User: The target is 8-oxo-dGTP diphosphatase from Coxiella, and the binder is an 81-residue minibinder.

Target sequence: MSRKIKLVSVAVGIIINPQNEVLVSLRPKQAIQGNLWEFPGGKIEVFEDSYQALCRELKEEVDLTVIAAEAIMKVQHCYDDYEVTLEAWRVIKFKGEARGLEGQRIRWMPIENISELPFLEANQVIINYLQQDIITQ

Starting binder: MSFNERLILALIRLAKGNNYSPEDAKNLYLGFRISEDGKHVIFIIEVELRKGGRTSRNRVELILPRDSQKAKDFAEAVRAQ

Where does the binder sit?

Advisor: Against a target strand and the helices beside it. The binder's third strand pairs with the backbone of target Ile72, Lys74, Gln76 and Cys78, while its two helices reach target Val125, Tyr129, Ile134 and Ile135. However plausible, all structures and binding effects here are computed, not measured.

User: Call the best design so far the reference. How should binder mutations R6Q/E61W compare with it?

Advisor: Binding is predicted to be comparable. In the first helix, Gln6 rests against target Gln132, which arginine only grazed. On the third strand, Trp61 keeps the backbone hydrogen bond and packing with target Lys74 and also reaches Gln76, without evident benefit. Neither mutation is kept.

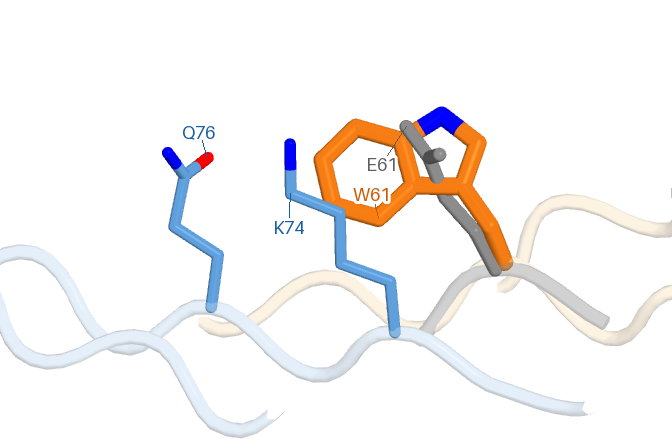
E61W beside target Lys74 and Gln76, with the old side chain gray, the new one orange and target residues blue. The close-ups each come from a single predicted structure, whose polar contacts are dashed; the text follows the consensus of the predictions, so the two can differ.

User: Does A10R/K72R push affinity up or down?

Advisor: Neither direction, the prediction suggests. Binder Arg10 extends from the first helix to target Ile134 and Gln137, where alanine had no lasting contact. Binder position 72, in the second helix, stays off the interface. The reference stands.

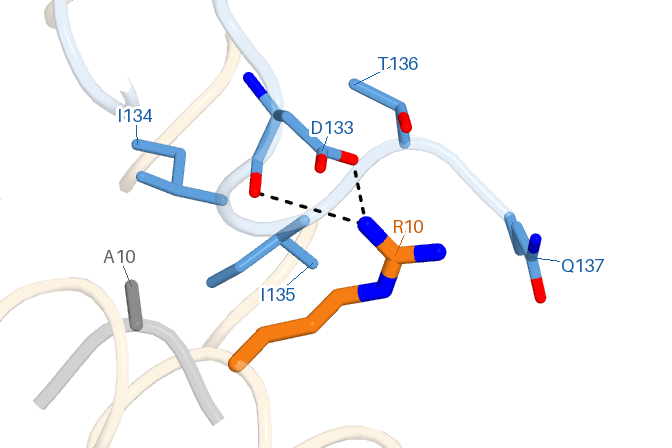
A10R near target Ile134 and Gln137, with the old binder laid onto the new pose.

User: Is binding lost with Y29K/S56A?

Advisor: No, predicted binding improves, and this becomes the reference. On the third strand, Ala56 lies against target Tyr79 as serine did, while position 29 on the first strand remains out of contact. The binder shifts, bringing its Phe3 onto target Gln132 and its Leu7 and Ala10 onto target Val125. A methyl group may suit the tyrosine ring better than a hydroxyl, but either mutation could be responsible.

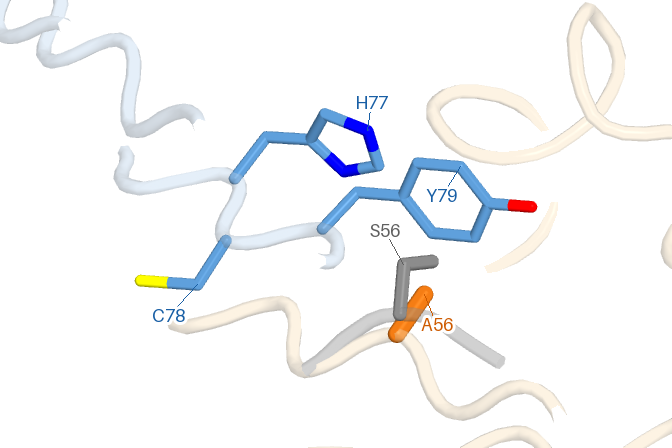
S56A beside target His77, Cys78 and Tyr79.

User: Does L11R/N18V weaken or strengthen the grip?

Advisor: It weakens the modelled grip, so both are dropped. Binder Leu11, in the first helix, brushes target Val75 and Val125; arginine does not. In the loop, Val18 gives up asparagine's packing with target Tyr79 and its hydrogen bond to Tyr82, which a valine side chain cannot make. The pose also moves.

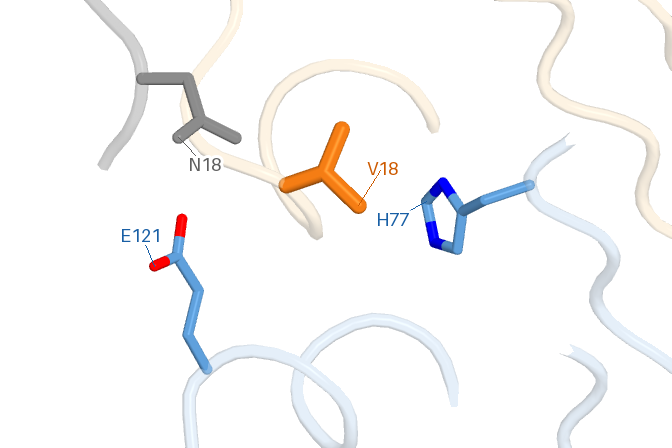
N18V with target His77 and Glu121, the old binder overlaid on the new pose.

User: What is the expected outcome of L11I/R13F?

Advisor: Binding is likely impaired relative to the reference, which stays. Binder Ile11 loses leucine's light contacts, and Phe13, on the same helix, only skims target Glu121, as arginine did. Removing a positive charge near that glutamate may contribute. Binder Tyr20 and Arg59 also lose packing with target Tyr79 and Gln76, respectively.

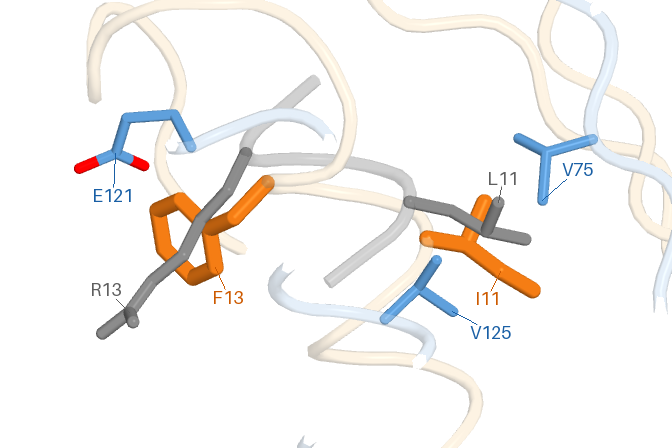
L11I/R13F with target Val75, Glu121 and Val125.

User: Which way does E61K/K70P move affinity?

Advisor: Down, by prediction, so neither is retained. The pose shifts, and binder position 61 bonds to the backbone of target Gln76 instead of Lys74, suggesting that the strand pairing slips. In the second helix, Pro70 still touches target Tyr129 but loses lysine's hydrogen bond to it and the contact with Gln132.

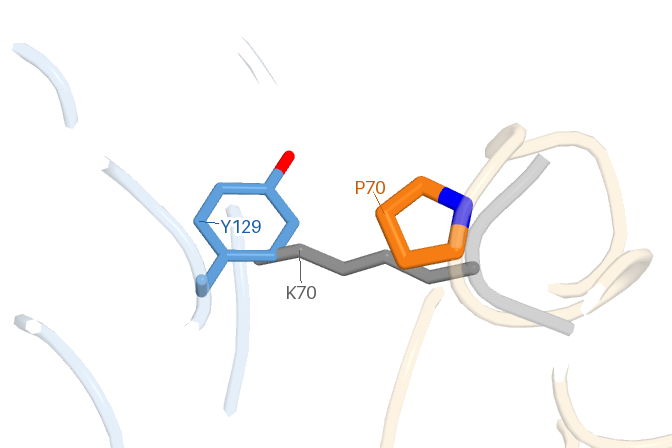
K70P beside target Tyr129, with the old binder superimposed on the new pose.

User: Does V60F/Q69K cost binding?

Advisor: Yes, predicted binding falls steeply, and the pair is discarded. On the third strand, Phe60 keeps valine's contacts with target Met73 and Val75 and adds Val125. The binder shifts, and its Leu7 and Ala10 leave that valine, perhaps crowded out by the ring. In the second helix, Lys69 loses glutamine's faint touch on target Gln137.

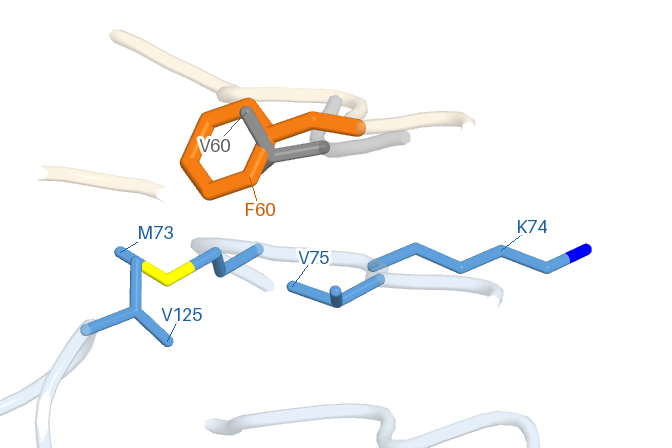
V60F among target Met73, Lys74, Val75 and Val125.

User: Does A10F/E61H loosen or tighten the hold?

Advisor: Neither, the computed hold is essentially unchanged, and the reference stays. Binder Phe10 meets target Gln132, whereas alanine met Val125. Binder His61 keeps the backbone bond to target Lys74 and adds packing there. As the pose moves, gains and losses appear to balance.

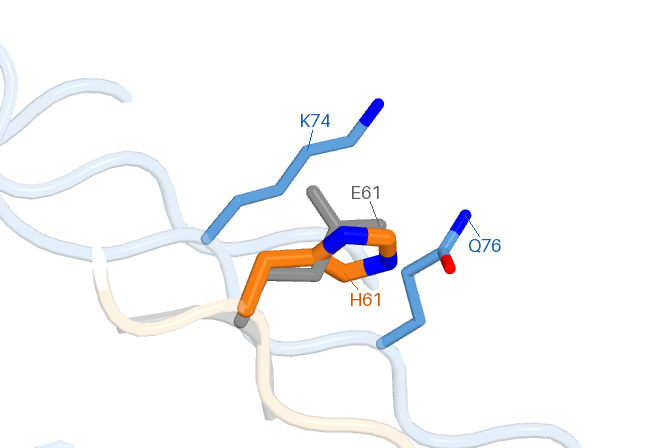
E61H beside target Lys74 and Gln76.

User: How is L14F/E61N expected to fare against the reference?

Advisor: Binding is predicted to suffer, so both are set aside. In the first helix, Leu14 touches target Ala122, and phenylalanine adds Val75, His77 and Leu86. Binder Asn61 preserves the backbone bond. Elsewhere some contacts form, but binder Leu7 and Arg59 lose packing. The contacts do not clearly explain the decline.

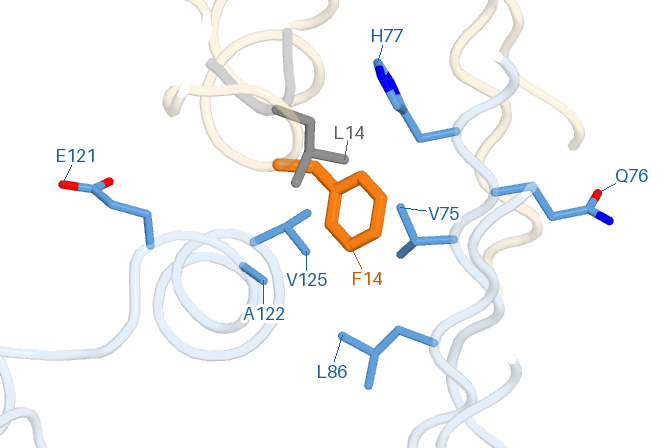
L14F with target Val75, His77, Leu86 and Ala122.

User: Does affinity rise or fall with L14E/K70L?

Advisor: It is expected to fall, leaving the reference in place. Binder Glu14 hydrogen-bonds to target His77 but puts a charge against Val75 and Val125, possibly a poor match for those nonpolar side chains. Binder Leu70 only grazes target Tyr129 and cannot supply lysine's hydrogen bond.

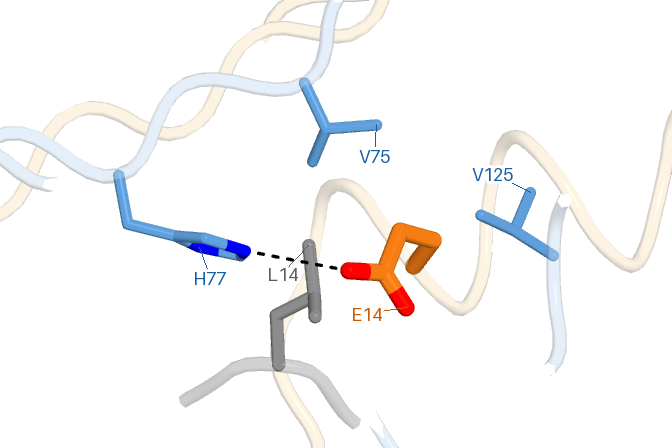
L14E near target Val75, His77 and Val125, with the old binder laid onto the new pose.

User: Is binding lost in the trial of L11I/L14N?

Advisor: Yes, modelled binding declines, and neither carries forward. Binder Ile11 still brushes target Val125 but no longer Val75. Binder Asn14 keeps the contact with target Ala122, though its amide offers less nonpolar surface than leucine. Binder Leu7 leaves target Val125, so the helix may sit less snugly.

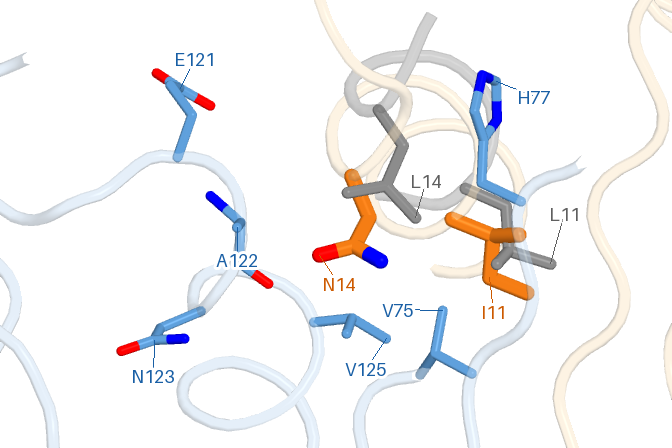
L11I/L14N with target Val75, Ala122 and Val125.

User: Is the grip weaker or stronger with L11F/K70S?

Advisor: Weaker in the prediction, so the reference holds. Neither new residue has a lasting target contact. Serine is presumably too short to reach target Tyr129 and Gln132 as binder Lys70 does. The pose shifts, and binder Phe3, Leu7 and Ala10 lose packing.

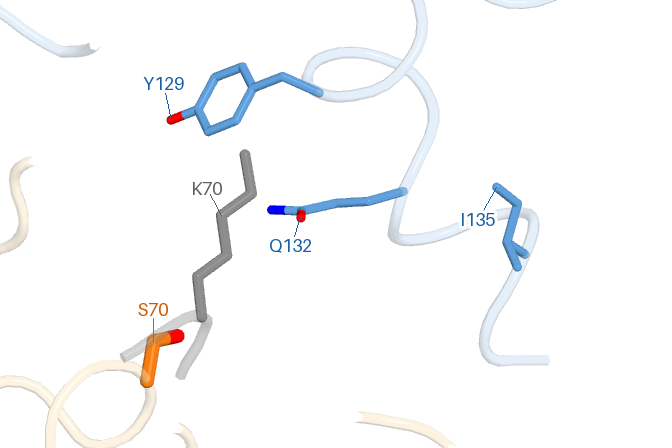
K70S with target Tyr129, Gln132 and Ile135.

User: What outcome is expected for G17Y/K26R?

Advisor: Binding is predicted to improve, making this the reference. Both mutations lie in loops. Binder Tyr17 skims target Glu121, where glycine had no steady contact, and binder position 26 remains off the interface. The binder resettles: its Leu7 and Ala10 leave target Val125, the first for Ile134, the second for Ile135 and a backbone hydrogen bond to Gln132. That rearrangement may matter, since the mutated residues' own contacts explain little.

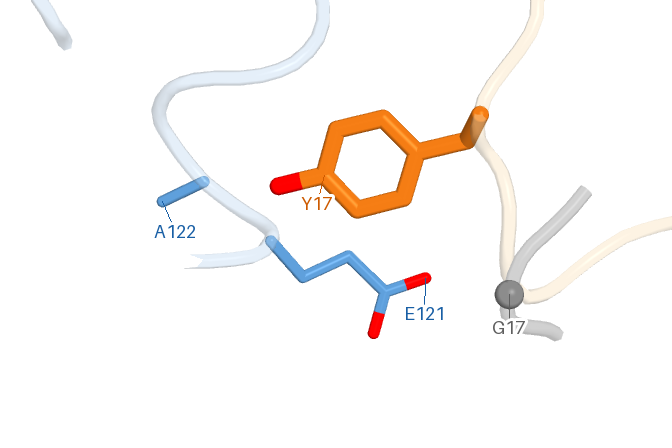
G17Y near target Glu121 and Ala122, the old binder overlaid on the new pose.

User: Does K16A/Y17F send affinity up or down?

Advisor: Up, as computed, and both join the reference. In the loop, Ala16 makes a backbone hydrogen bond to target Asn128, which lysine hardly touched. Binder Phe17 lightly meets target His77 as well as Glu121, and binder Arg54 gains a salt bridge with target Asp80. These polar links may explain the gain, though neither mutation is tested alone.

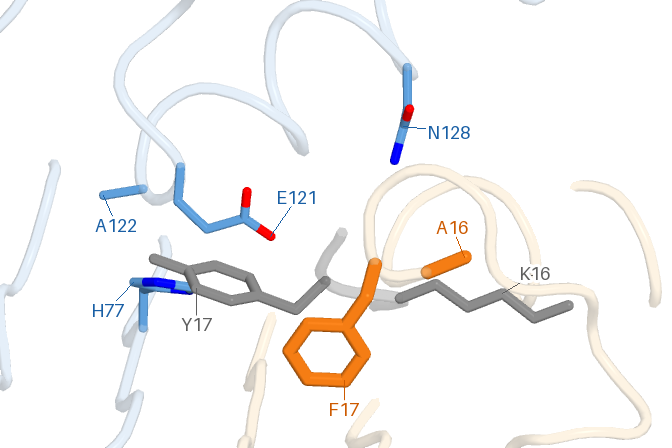
K16A/Y17F with target His77, Glu121, Ala122 and Asn128.

User: Is any binding lost with R13Y/A56Y?

Advisor: Yes, a large loss is predicted, so the reference stays. Binder Tyr13 leans on target Asn128 but lacks the backbone hydrogen bond that Arg13 makes there, and binder Leu14 and Ala16 lose theirs too. Binder Tyr56 reaches target His77 in addition to Tyr79. The extra packing seemingly cannot make up for the broken bonds.

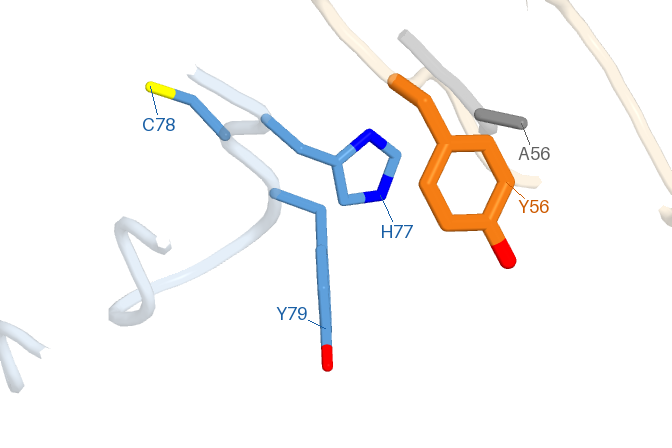
A56Y beside target His77, Cys78 and Tyr79.

User: Does N18E/I63P weaken or strengthen the hold?

Advisor: It greatly weakens the predicted hold and is dropped. On the third strand, Ile63 lies against target Ala71, Ile72 and Met73 and pairs with the backbone of Ile72. Proline, which has no amide hydrogen, keeps only the Ile72 packing, probably fraying the strand pairing. Binder Glu18 touches target Gln124 more lightly than asparagine, and the salt bridge to target Asp80 disappears.

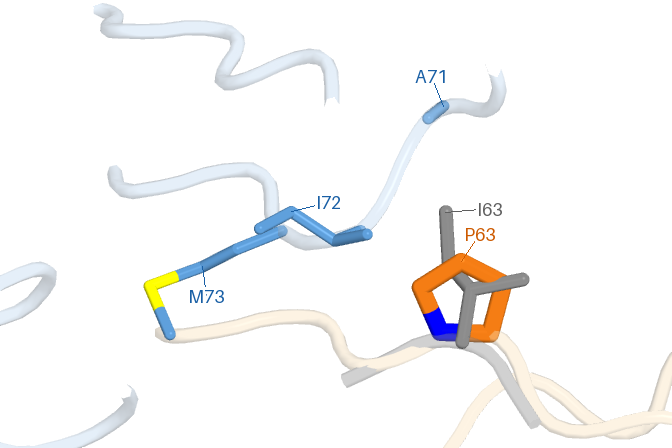
I63P beside target Ala71, Ile72 and Met73.

User: How should T55W/K70W compare with the reference?

Advisor: Binding is expected to be severely impaired, so neither stays. Binder Lys70 now hydrogen-bonds to the backbone of target Ile135 and Gln137; tryptophan trades that for packing on Ile134, plausibly removing an anchor. On the third strand, Trp55 grazes only target Tyr79, whereas threonine also brushed Cys78 and Asp80. New polar contacts form elsewhere, but binder Leu7 and Ala10 lose their footing.

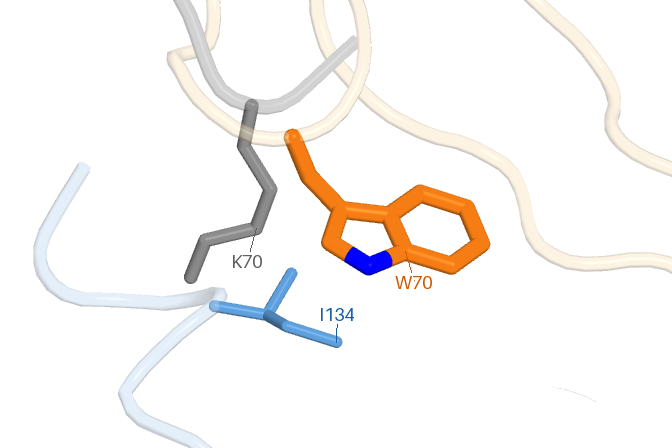
K70W near target Ile134, with the old binder superimposed on the new pose.

User: Does L14M/R54N raise or lower affinity?

Advisor: It lowers predicted affinity sharply and is not kept. Binder Leu14 nestles among target Val125, Asn128, Tyr129 and Ile135, with a backbone bond to Asn128; methionine retains only Tyr129. On the third strand, Asn54 hydrogen-bonds to target Tyr79 but, being neutral, forfeits the salt bridge with Asp80. Either loss could matter.

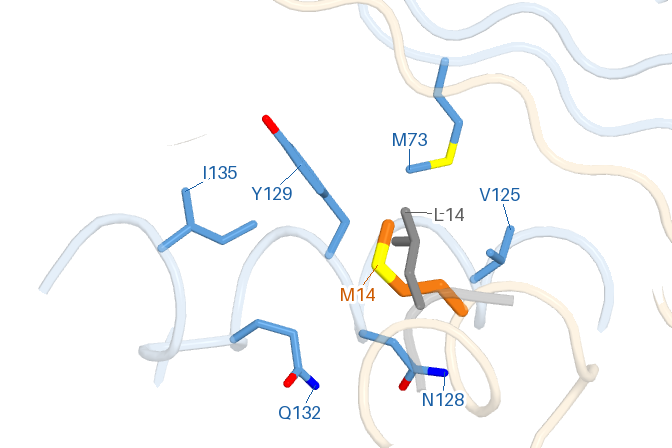
L14M among target Val125, Asn128, Tyr129 and Ile135.

User: Which design is best overall?

Advisor: The one carrying K16A/G17F/K26R/Y29K/S56A. It is predicted to bind far better than the start, with a confidently modelled interface.

Final binder: MSFNERLILALIRLAAFNNYSPEDARNLKLGFRISEDGKHVIFIIEVELRKGGRTARNRVELILPRDSQKAKDFAEAVRAQ

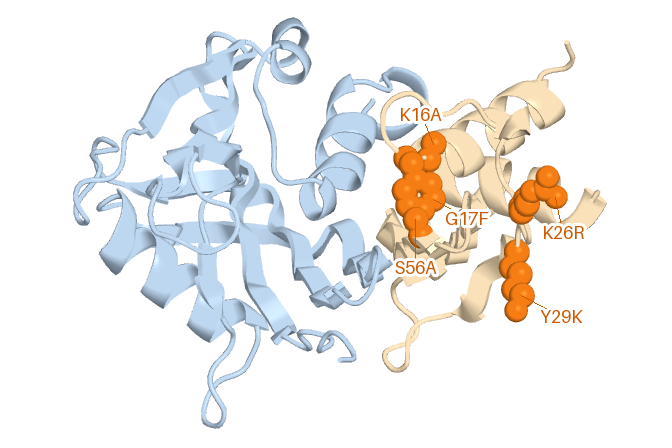
The final complex, with the target pale blue, the binder pale orange and side chains that differ from the start as orange spheres.

User: What does this target want from a binder?

Advisor: The predictions favor an unbroken strand pairing, joining binder Arg57, Arg59, Glu61 and Ile63 to target Cys78, Gln76, Lys74 and Ile72. Along that strand they favor a small Ala56 against target Tyr79, a compact Val60 against target Val75 and Val125, and a positive Arg54 opposite target Asp80. Binder Asn58 adds a hydrogen bond to target His77, and binder Leu62 covers target Tyr129 and Ile135.

Against the target's helices, they favor leucines at binder positions 7 and 14 for nonpolar packing, backbone hydrogen bonds from positions 13, 14 and 16 to target Asn128, and a long hydrogen-bond donor, lysine, at 70. Alanine at 16 and an aromatic residue at 17 accompany predicted gains.

Since the mutations come in pairs, blame is uncertain, but every trial replacing binder Leu11, Arg13, Leu14, Asn18 or Lys70 fares worse. The predictions also argue against proline in the pairing strand, large rings at binder positions 56 and 60, and extra packing bought at the expense of existing hydrogen bonds.